The starting design is a helical minibinder of 70 residues, set against the UPF0225 protein DAI18_16405 from bacteria.

Target sequence: MTKHRSEPRFDPESPCPCGRPAALVECCWPRLAGRLPAPTAEALMRSRYTAYVLEHAEYLLLSWHPDTRPDALDFDEPLKWTGLQIESTEAGGENDSEGTVTYVARYKLGGRARKIREKSRFTRVDGRWVYVDGDIDD

Starting design: NKLLLELEELLEKIEENADYPADLFSEFKETYYELSDSENYSDEEFEIADKYRKRVSYLRAMLAREARRR

Backbone model:
């Protein structure tokens, strides 16, 4: 019996999941593909959200601070992301070494809309923005 | 469901535009989140709203690209 999940496919011309009014290929994909670094904490956050949508585990682990990185990621939950809303940022600019992004990520599970609100912390490791951890509101 | 009917009307207005209708996109997003956060919808109603959201996302990316080409 072939164990064949529906192959994850993306259309590079589809809307970027991160919510900017641009195609994936023009928005988050160059970061996920390793061609361009995220210039700000917000850009990293958006790219990581898109990576969750595309189940791009390698990018998520590489963009995670080594001290907080999980051993592996699991996408078995039948959750479908429906949107990302950036509420605010503190620092995290191109010339900063630390920053936070507060956001709401929305998803569908079991026919119901749900959301996660998190204030995520970011820092630079070897010059690149990475996710550290965050405070999730219940 | 009043909010779902509003989403449908906003989608129709967006589809009729030749240029990027920024305020319609903003209004659609706000109405969609209002519906989602209200939890006042059936599973079927939310599936319909989700289809509208996907269509609006497509139109938004497409019209924004056209605006940049000019």
């Amino acid at each position: 019996m072939t164990k064949h999940r529906s192959e994850p496919r993306f259309d590079p011309e589809s809307p970027c999941p991160c919510g900017r009014p641009a195609a994936l290929v023009e928005c988050c994909w160059p970061r996920l593909a390793g061609r361009l670094p995220a210039p700000t904490a917000e850009a990293l956050m958006r790219s990581r959200y898109t990576a969750y949508v595309l189940e791009h585990a390698e990018y998520l682990l590489l963009s995670w601070h080594p001290d907080t990185r999980p051993d592996a990621l699991d996408f078995d939950e039948p959750l479908k992301w429906t949107g990302l809303q950036i509420e605010s940022t503190e620092a995290g600019g191109e010339n900063d070494s630390e920053g936070t992004v507060t956001y709401v990520a929305r998803y569908k599970l079991g026919g119901r809309a749900r959301k996660i609100r998190e204030k995520s912390r970011f820092t630079r490791v070897d010059g690149r923005w990475v996710y550290v951890d965050g405070d999730i509101d219940d | 469901n009043k909010l779902l009917l509003e989403l449908e009307e906003l989608l129709e207005k967006i589809e009729e535009n030749a240029d990027y209708p920024a305020d319609l996109f903003s209004e659609f997003k706000e109405t969609y989140y209002e519906l989602s956060d209200s939890e006042n919808y059936s599973d079927e109603e939310f599936e319909i709203a989700d289809k509208y959201r996907k269509r609006v996302s497509y139109l938004r990316a497409m019209l924004a690209r056209e605006a940049r080409r000019r």

The binder's second helix and the loop after it meet the target's strands around Arg106 and Lys115. Its third helix runs from target Lys108, past Thr82, to a loop containing Pro15 and Pro21, with salt bridges at both ends.

All structures and binding effects here are computed rather than measured. Each trial mutates the binder and is compared with the best design so far, called the reference.

Problem: In trial 1, would Glu47→Arg with Arg65→Ala tighten or loosen the grip on the target?

Solution: Loosen it sharply, the prediction says, leaving no reliable pose. At opposite ends of the third helix, Glu47 pairs with target Lys108, and Arg65 with target Glu13 and Glu26. Arginine at 47 would face a like charge, and alanine cannot form salt bridges, so either mutation could be responsible.

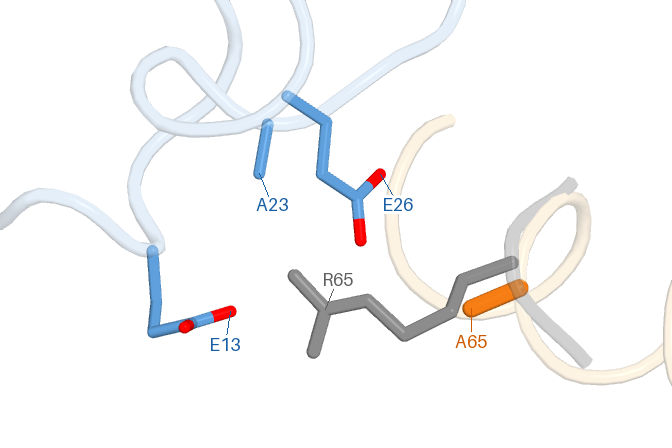
Arg65→Ala overlaid on the reference pose near target Glu13, Ala23 and Glu26, with the old side chain gray, the new one orange and target residues blue. Only one of the repeated predictions is pictured each time, with dashes for its possible hydrogen bonds; the discussion ignores those that don't recur across predictions.

Problem: Had the binder carried Arg53→Ser and Tyr58→Phe, as in trial 2, would it hold on more firmly?

Solution: No, less firmly, by prediction, and its placement becomes uncertain. Midway along the third helix, Arg53 lies against target Thr82 and hydrogen-bonds to its backbone, a reach that serine probably cannot match. Phenylalanine keeps the ring that Tyr58 rests on target Pro15 but lacks the hydroxyl. The two effects cannot be separated.

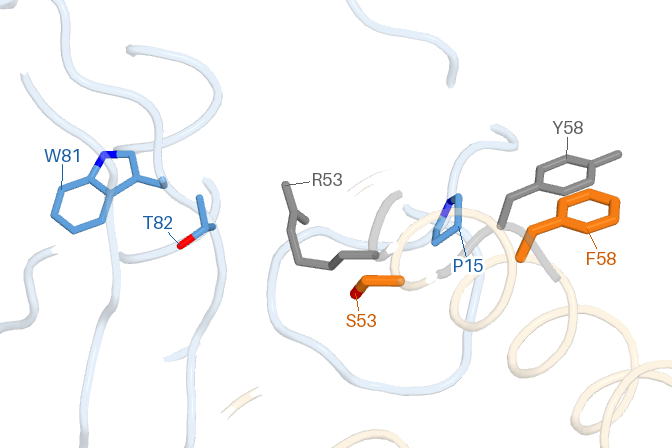
Arg53→Ser and Tyr58→Phe with target Pro15, Trp81 and Thr82.

Problem: In trial 3, does Ser36→Thr with Arg60→Ile weaken binding?

Solution: Yes, the calculation says it does, and it finds no dependable arrangement. Ser36, on the second helix, only grazes target Arg106 and Ala113. Arg60, on the third, leans on target Pro21 and hydrogen-bonds to the backbone of target Gly19. Isoleucine's side chain cannot donate that bond, which makes it the likelier culprit.

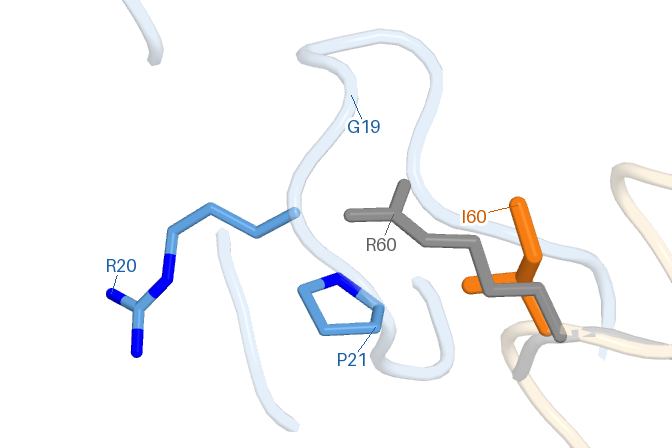
Arg60→Ile overlaid on the reference pose near target Gly19, Arg20 and Pro21.

Problem: Would trial 4's Asp37→Asn and Ala61→Gly tighten or loosen the grip?

Solution: Loosen it greatly in the model, with no clear binding position. Asp37, on the second helix, forms salt bridges with target Arg106 and Lys115, and asparagine lacks the necessary charge. Glycine removes the methyl group that Ala61 sets against target Pro15 and Ala22, and also tends to destabilize helices. Both losses could contribute.

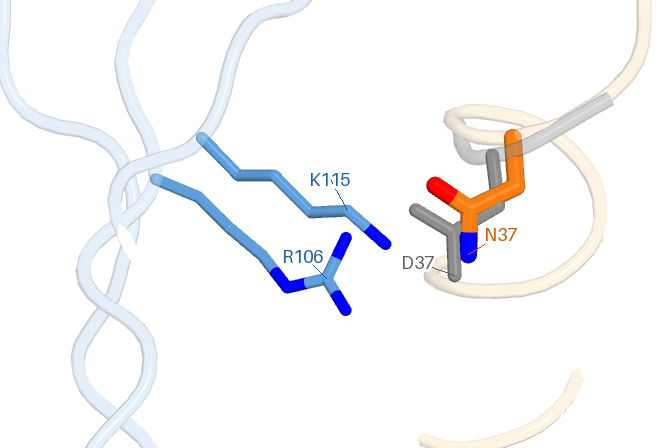
Asp37→Asn overlaid on the reference pose near target Arg106 and Lys115.

Problem: With Ala61→Val, in trial 5, would the binder hold on more firmly?

Solution: Yes, far more firmly, as predicted, and this becomes the reference. Alanine touches target Pro15 and Ala22, while valine keeps both and also reaches target Pro21 and Ala23. Its extra methyl groups appear to fill a nonpolar hollow in this loop. The gain comes even though binder Asp50 loses its salt bridge to target Lys108.

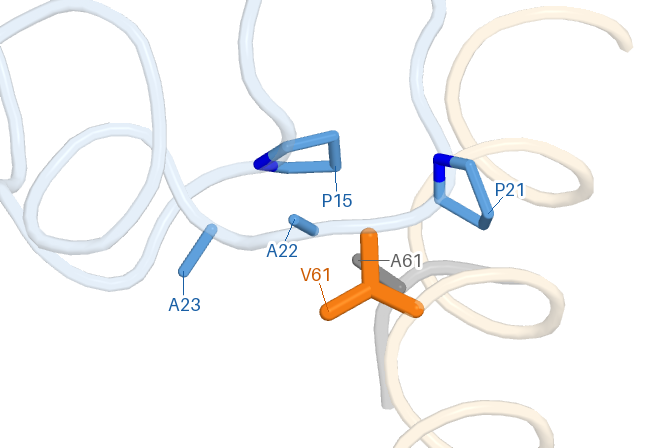
Ala61→Val with target Pro15, Pro21, Ala22 and Ala23.

Problem: In trial 6, does Tyr32→Trp weaken binding?

Solution: Yes, the expected loss is large, and the model cannot place the binder reliably. Tyr32, on the second helix, merely brushes target Thr82, so its contacts do not explain the result. The bulkier tryptophan may crowd the interface or disturb the binder's own helices.

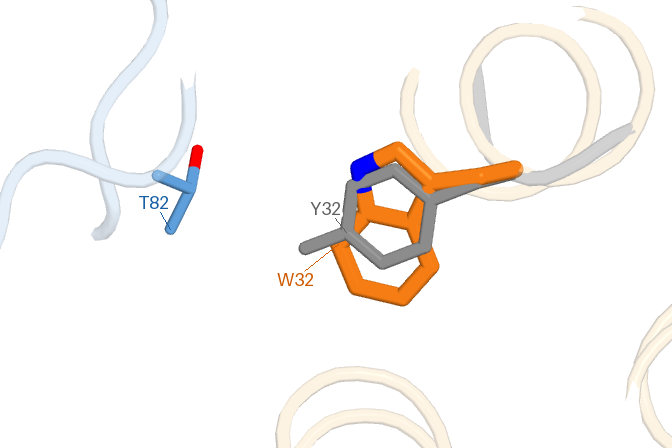
Tyr32→Trp overlaid on the reference pose near target Thr82.

Problem: Would trial 7's Tyr33→Phe and Arg60→Lys tighten or loosen the grip?

Solution: Loosen it a great deal, by computation, with no trustworthy complex. Tyr33, on the second helix, lies against target Arg106, and phenylalanine preserves its ring. Lysine preserves the charge of Arg60, but is shorter and lacks the flat guanidinium group, so it may fit target Gly19 and Pro21 less well. This trial alone cannot assign the blame.

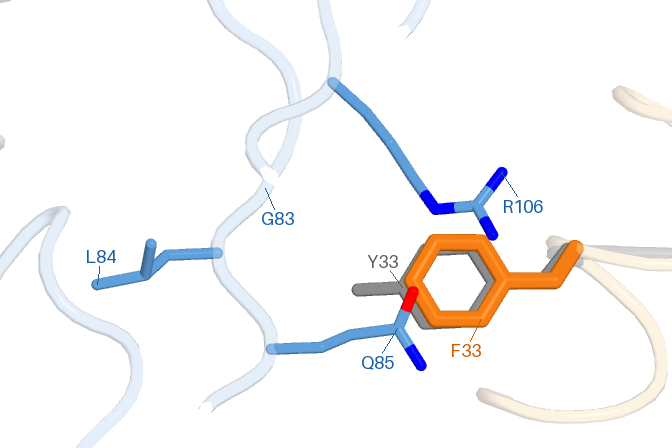
Tyr33→Phe overlaid on the reference pose near target Gly83, Leu84, Gln85 and Arg106.

Problem: Had Arg60→Lys come with Asp43→Glu instead, as in trial 8, would the binder hold on more firmly than the reference?

Solution: No, the predicted hold is far weaker, and the pose is again unresolved. Asp43, early in the third helix, scarcely meets target Gly111, and glutamate simply lengthens it. Suspicion falls on the mutation shared with trial 7, which may disrupt the backbone hydrogen bond to target Gly19.

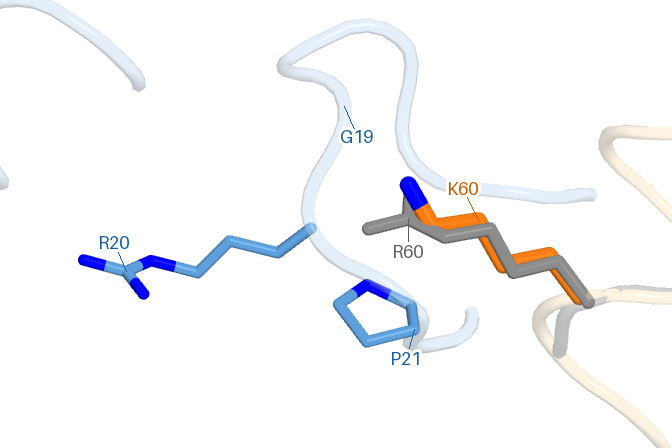
Arg60→Lys overlaid on the reference pose near target Gly19, Arg20 and Pro21.

Problem: In trial 9, does Tyr58→Ser weaken binding?

Solution: Yes, severely in the model, which settles on no convincing pose. In the current reference Tyr58 only skims target Pro15, so direct contact hardly accounts for the loss. Tyrosine may shelter the edge of the nonpolar patch or support the third helix in a way small, polar serine cannot.

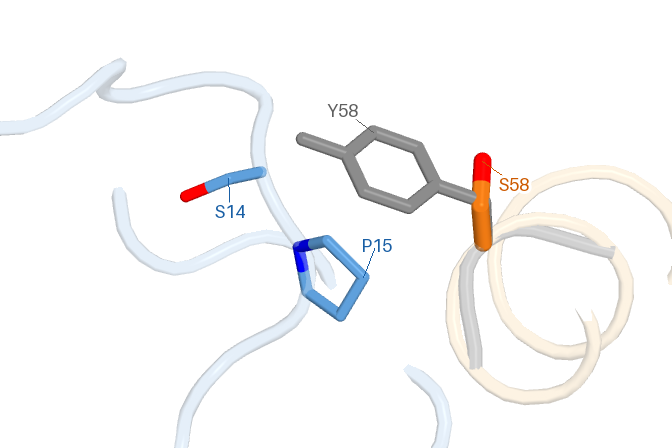
Tyr58→Ser overlaid on the reference pose near target Ser14 and Pro15.

Problem: Would trial 10's Tyr58→Lys tighten or loosen the grip?

Solution: Loosen it markedly, according to the prediction, with the docking left in doubt. Lysine offers a long, flexible chain and a charge beside target Pro15, yet length does not make up for tyrosine. The ring may matter, though the phenylalanine of trial 2 came with another mutation and cannot confirm this.

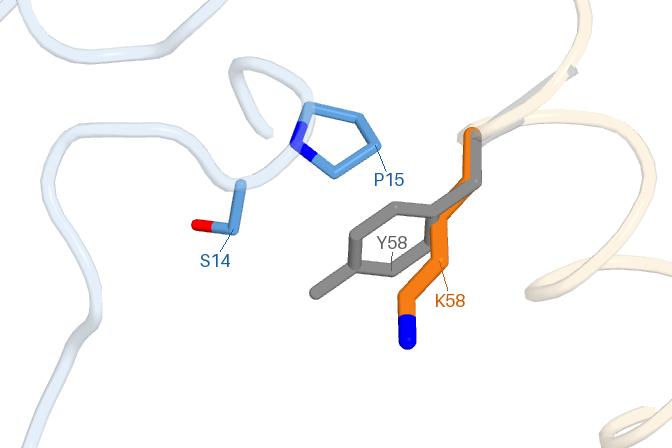
Tyr58→Lys overlaid on the reference pose near target Ser14 and Pro15.

Problem: With Glu39→Gly alongside Tyr58→Lys, in trial 11, would the binder hold on more firmly than the reference?

Solution: No, far less firmly, by calculation, and no reliable pose emerges. Glu39, in the loop before the third helix, now makes only glancing contact with target Arg112 and Ala113. Glycine would make that loop more flexible, but Tyr58→Lys is already very damaging alone, so little is learned about position 39.

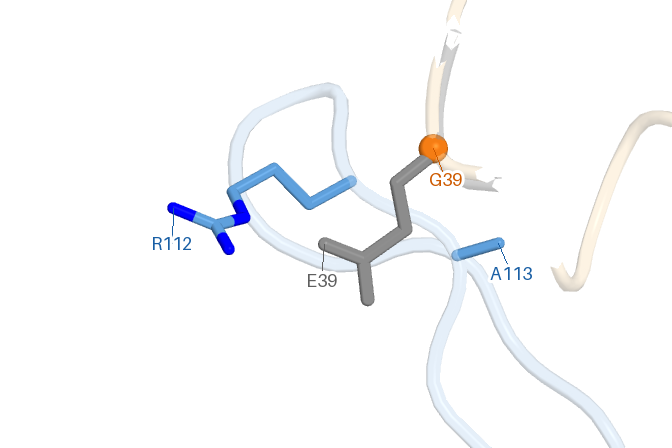
Glu39→Gly overlaid on the reference pose near target Arg112 and Ala113.

Problem: In trial 12, does Asp43→Glu with Glu47→Ile weaken binding?

Solution: Yes, a steep drop is predicted, along with an uncertain placement. Asp43 is marginal beside target Gly111, whereas Glu47 forms a salt bridge with target Lys108. Isoleucine cannot balance that charge, a plausible cause now that binder Asp50 no longer pairs with the lysine either.

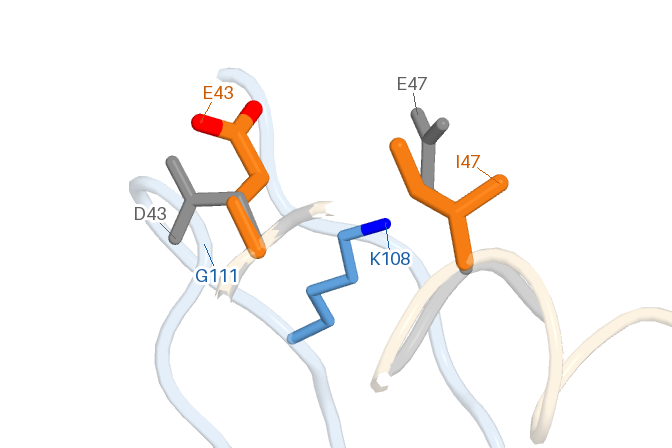
Asp43→Glu and Glu47→Ile overlaid on the reference pose near target Lys108 and Gly111.

Problem: Would trial 13's Asp43→Lys and Ser57→Glu tighten or loosen the grip?

Solution: Loosen it substantially, says the model, which cannot seat the binder with confidence. Ser57, on the third helix, sits against target Pro15, where a larger, charged glutamate may not fit. Lysine at 43 brings positive charge to the area around target Gly111, which is already basic. Either could hurt.

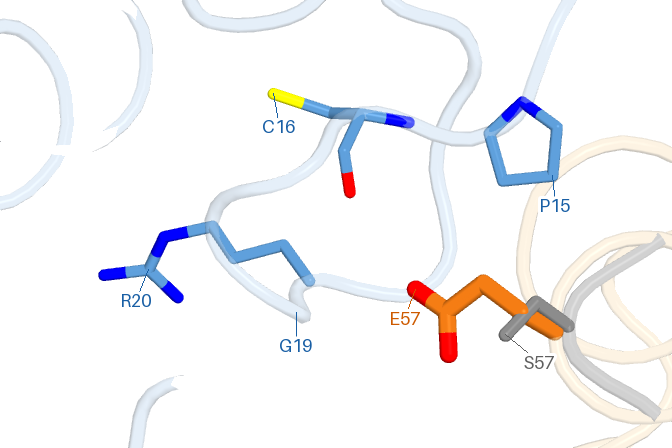
Ser57→Glu overlaid on the reference pose near target Pro15, Cys16, Gly19 and Arg20.

Problem: Had the binder carried Arg53→Lys and Ala64→Ser, as in trial 14, would it hold on more firmly?

Solution: No, much less firmly in the prediction. Lys53 retains the hydrogen bond to the backbone of target Thr82 but loses arginine's snug contact with that residue. Ser64 still touches target Pro21, as alanine does, while binder Val61 loses touch with that proline. Poorer packing at either site may explain the decline.

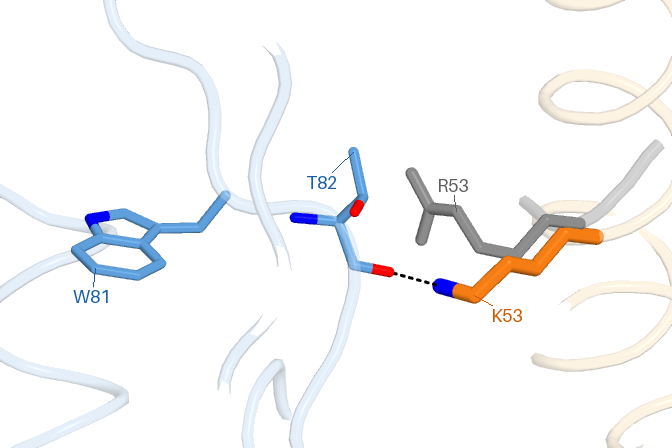
Arg53→Lys with target Trp81 and Thr82.

Problem: In trial 15, does Ser57→Ala with Met62→Arg weaken binding?

Solution: No, it is predicted to strengthen it, and both mutations join the reference. Ala57 rests on target Pro15 just as serine does, and neither methionine nor arginine at 62 makes lasting contact, so the contacts do not reveal the cause. Alanine may suit the nonpolar proline and favor the helix, but the credit cannot be divided.

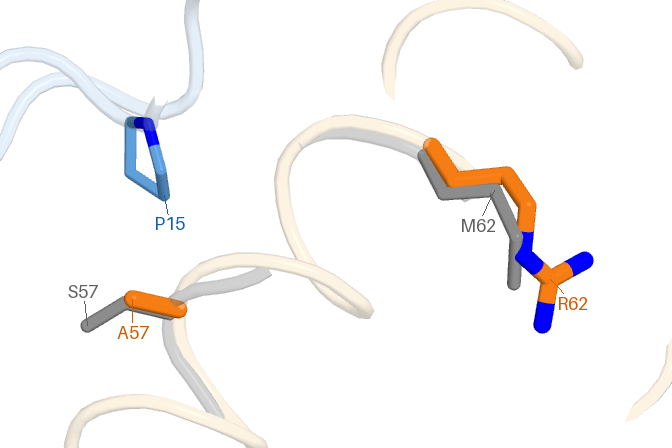
Ser57→Ala and Met62→Arg, with target Pro15.

Problem: Would trial 16's Phe46→Asn and Glu47→Pro tighten or loosen the grip?

Solution: Loosen it drastically, by prediction, leaving no credible pose. Phe46, on the third helix, lies against target Lys108 and Ala113, and asparagine offers a much smaller, polar surface. Proline removes the acid that pairs with target Lys108 and may also kink the helix.

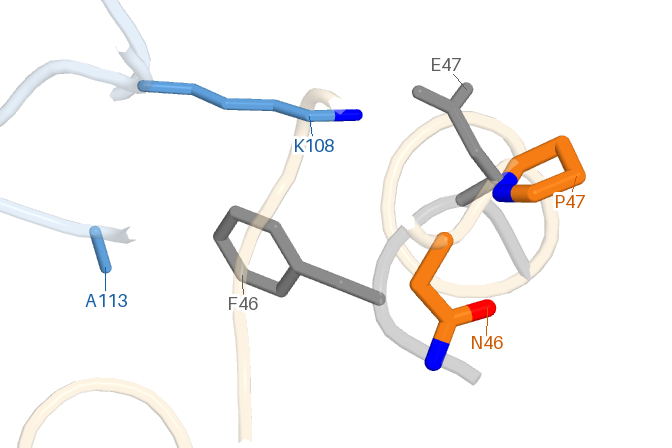
Phe46→Asn and Glu47→Pro overlaid on the reference pose near target Lys108 and Ala113.

Problem: With Phe46→Leu alone, in trial 17, would the binder hold on more firmly?

Solution: No, the computed hold is far weaker, and the binder's position is unclear. Leucine is still hydrophobic, so that property is evidently not enough. A broad, flat ring probably covers target Ala113 and the carbon chain of target Lys108 better than a branched side chain does.

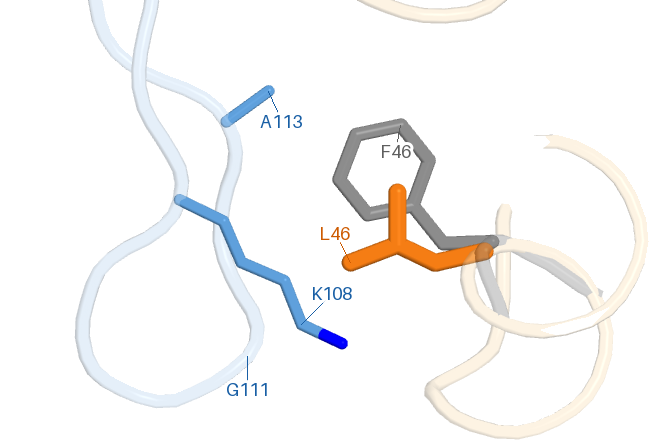
Phe46→Leu overlaid on the reference pose near target Lys108, Gly111 and Ala113.

Problem: In trial 18, does Lys29→Met with Glu39→Asp weaken binding?

Solution: No, modelled binding strengthens, and both mutations are carried forward. Position 29, on the second helix, has no persistent target contact before or after, and the shorter Asp39 gives up glutamate's faint contact with target Arg112 and Ala113. Elsewhere, Tyr20 in a binder loop comes to rest on target Pro21. The benefit may be an indirect adjustment of the fit, and neither mutation can claim it alone.

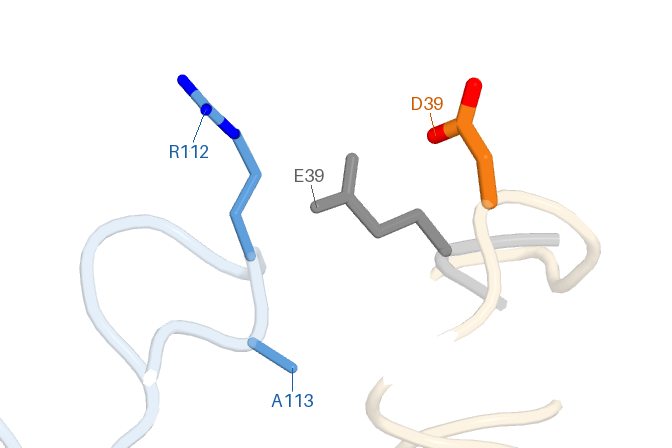
Glu39→Asp with target Arg112 and Ala113.

Problem: Would trial 19's Tyr33→Phe and Asp43→Glu tighten or loosen the grip?

Solution: Neither, likely: predicted binding is about the same, and the reference stays. Phe33 lies against target Gln85 and Arg106, as tyrosine does in this reference, and Glu43 makes fuller contact with target Gly111. Binder Tyr20 and Ala64, however, lose contact with target Pro21. Tolerance of this pair points to Arg60→Lys as the trouble in trials 7 and 8, although the reference has changed since then.

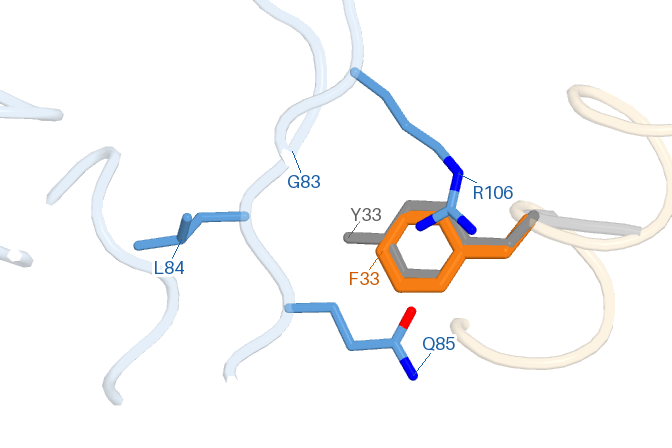
Tyr33→Phe with target Gly83, Leu84, Gln85 and Arg106.

The best design overall is that of trial 18, carrying Lys29→Met, Glu39→Asp, Ser57→Ala, Ala61→Val and Met62→Arg. It is predicted to bind far better than the start, with a confidently modelled interface.

Final design: NKLLLELEELLEKIEENADYPADLFSEFMETYYELSDSDNYSDEEFEIADKYRKRVAYLRVRLAREARRR

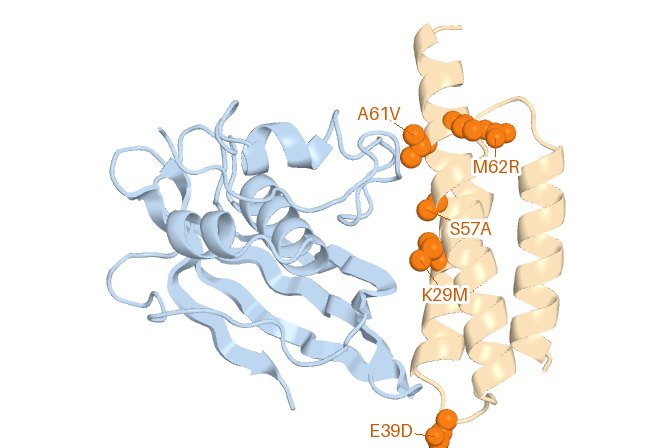
The whole final complex, with the target pale blue, the binder pale orange and the side chains that differ from the start as orange spheres.

Against the target's Pro15 and Pro21 loop, the predictions favor compact nonpolar side chains on the binder. Valine at 61 is the only gain traced to a single mutation, and it is flanked by alanines at 57 and 64. They also favor keeping tyrosine at 58, and arginines at 60 and 53, which meet target Gly19 and Thr82.

Against the target's strands, the predictions favor aromatic rings: phenylalanine at binder position 46, and tyrosine or phenylalanine at 33. Opposite charges complete the interface, with binder Asp37 facing target Arg106 and Lys115, binder Glu47 facing target Lys108, and binder Arg65 and Arg68 facing the acidic patch of target Glu13 and Glu26.

The single mutations argue against tryptophan at 32, leucine at 46, and serine or lysine at 58. Less directly, the paired mutations argue against breaking the salt bridges at 37, 47 and 65, putting glutamate at 57, or treating lysine as a substitute for arginine at 53 and 60.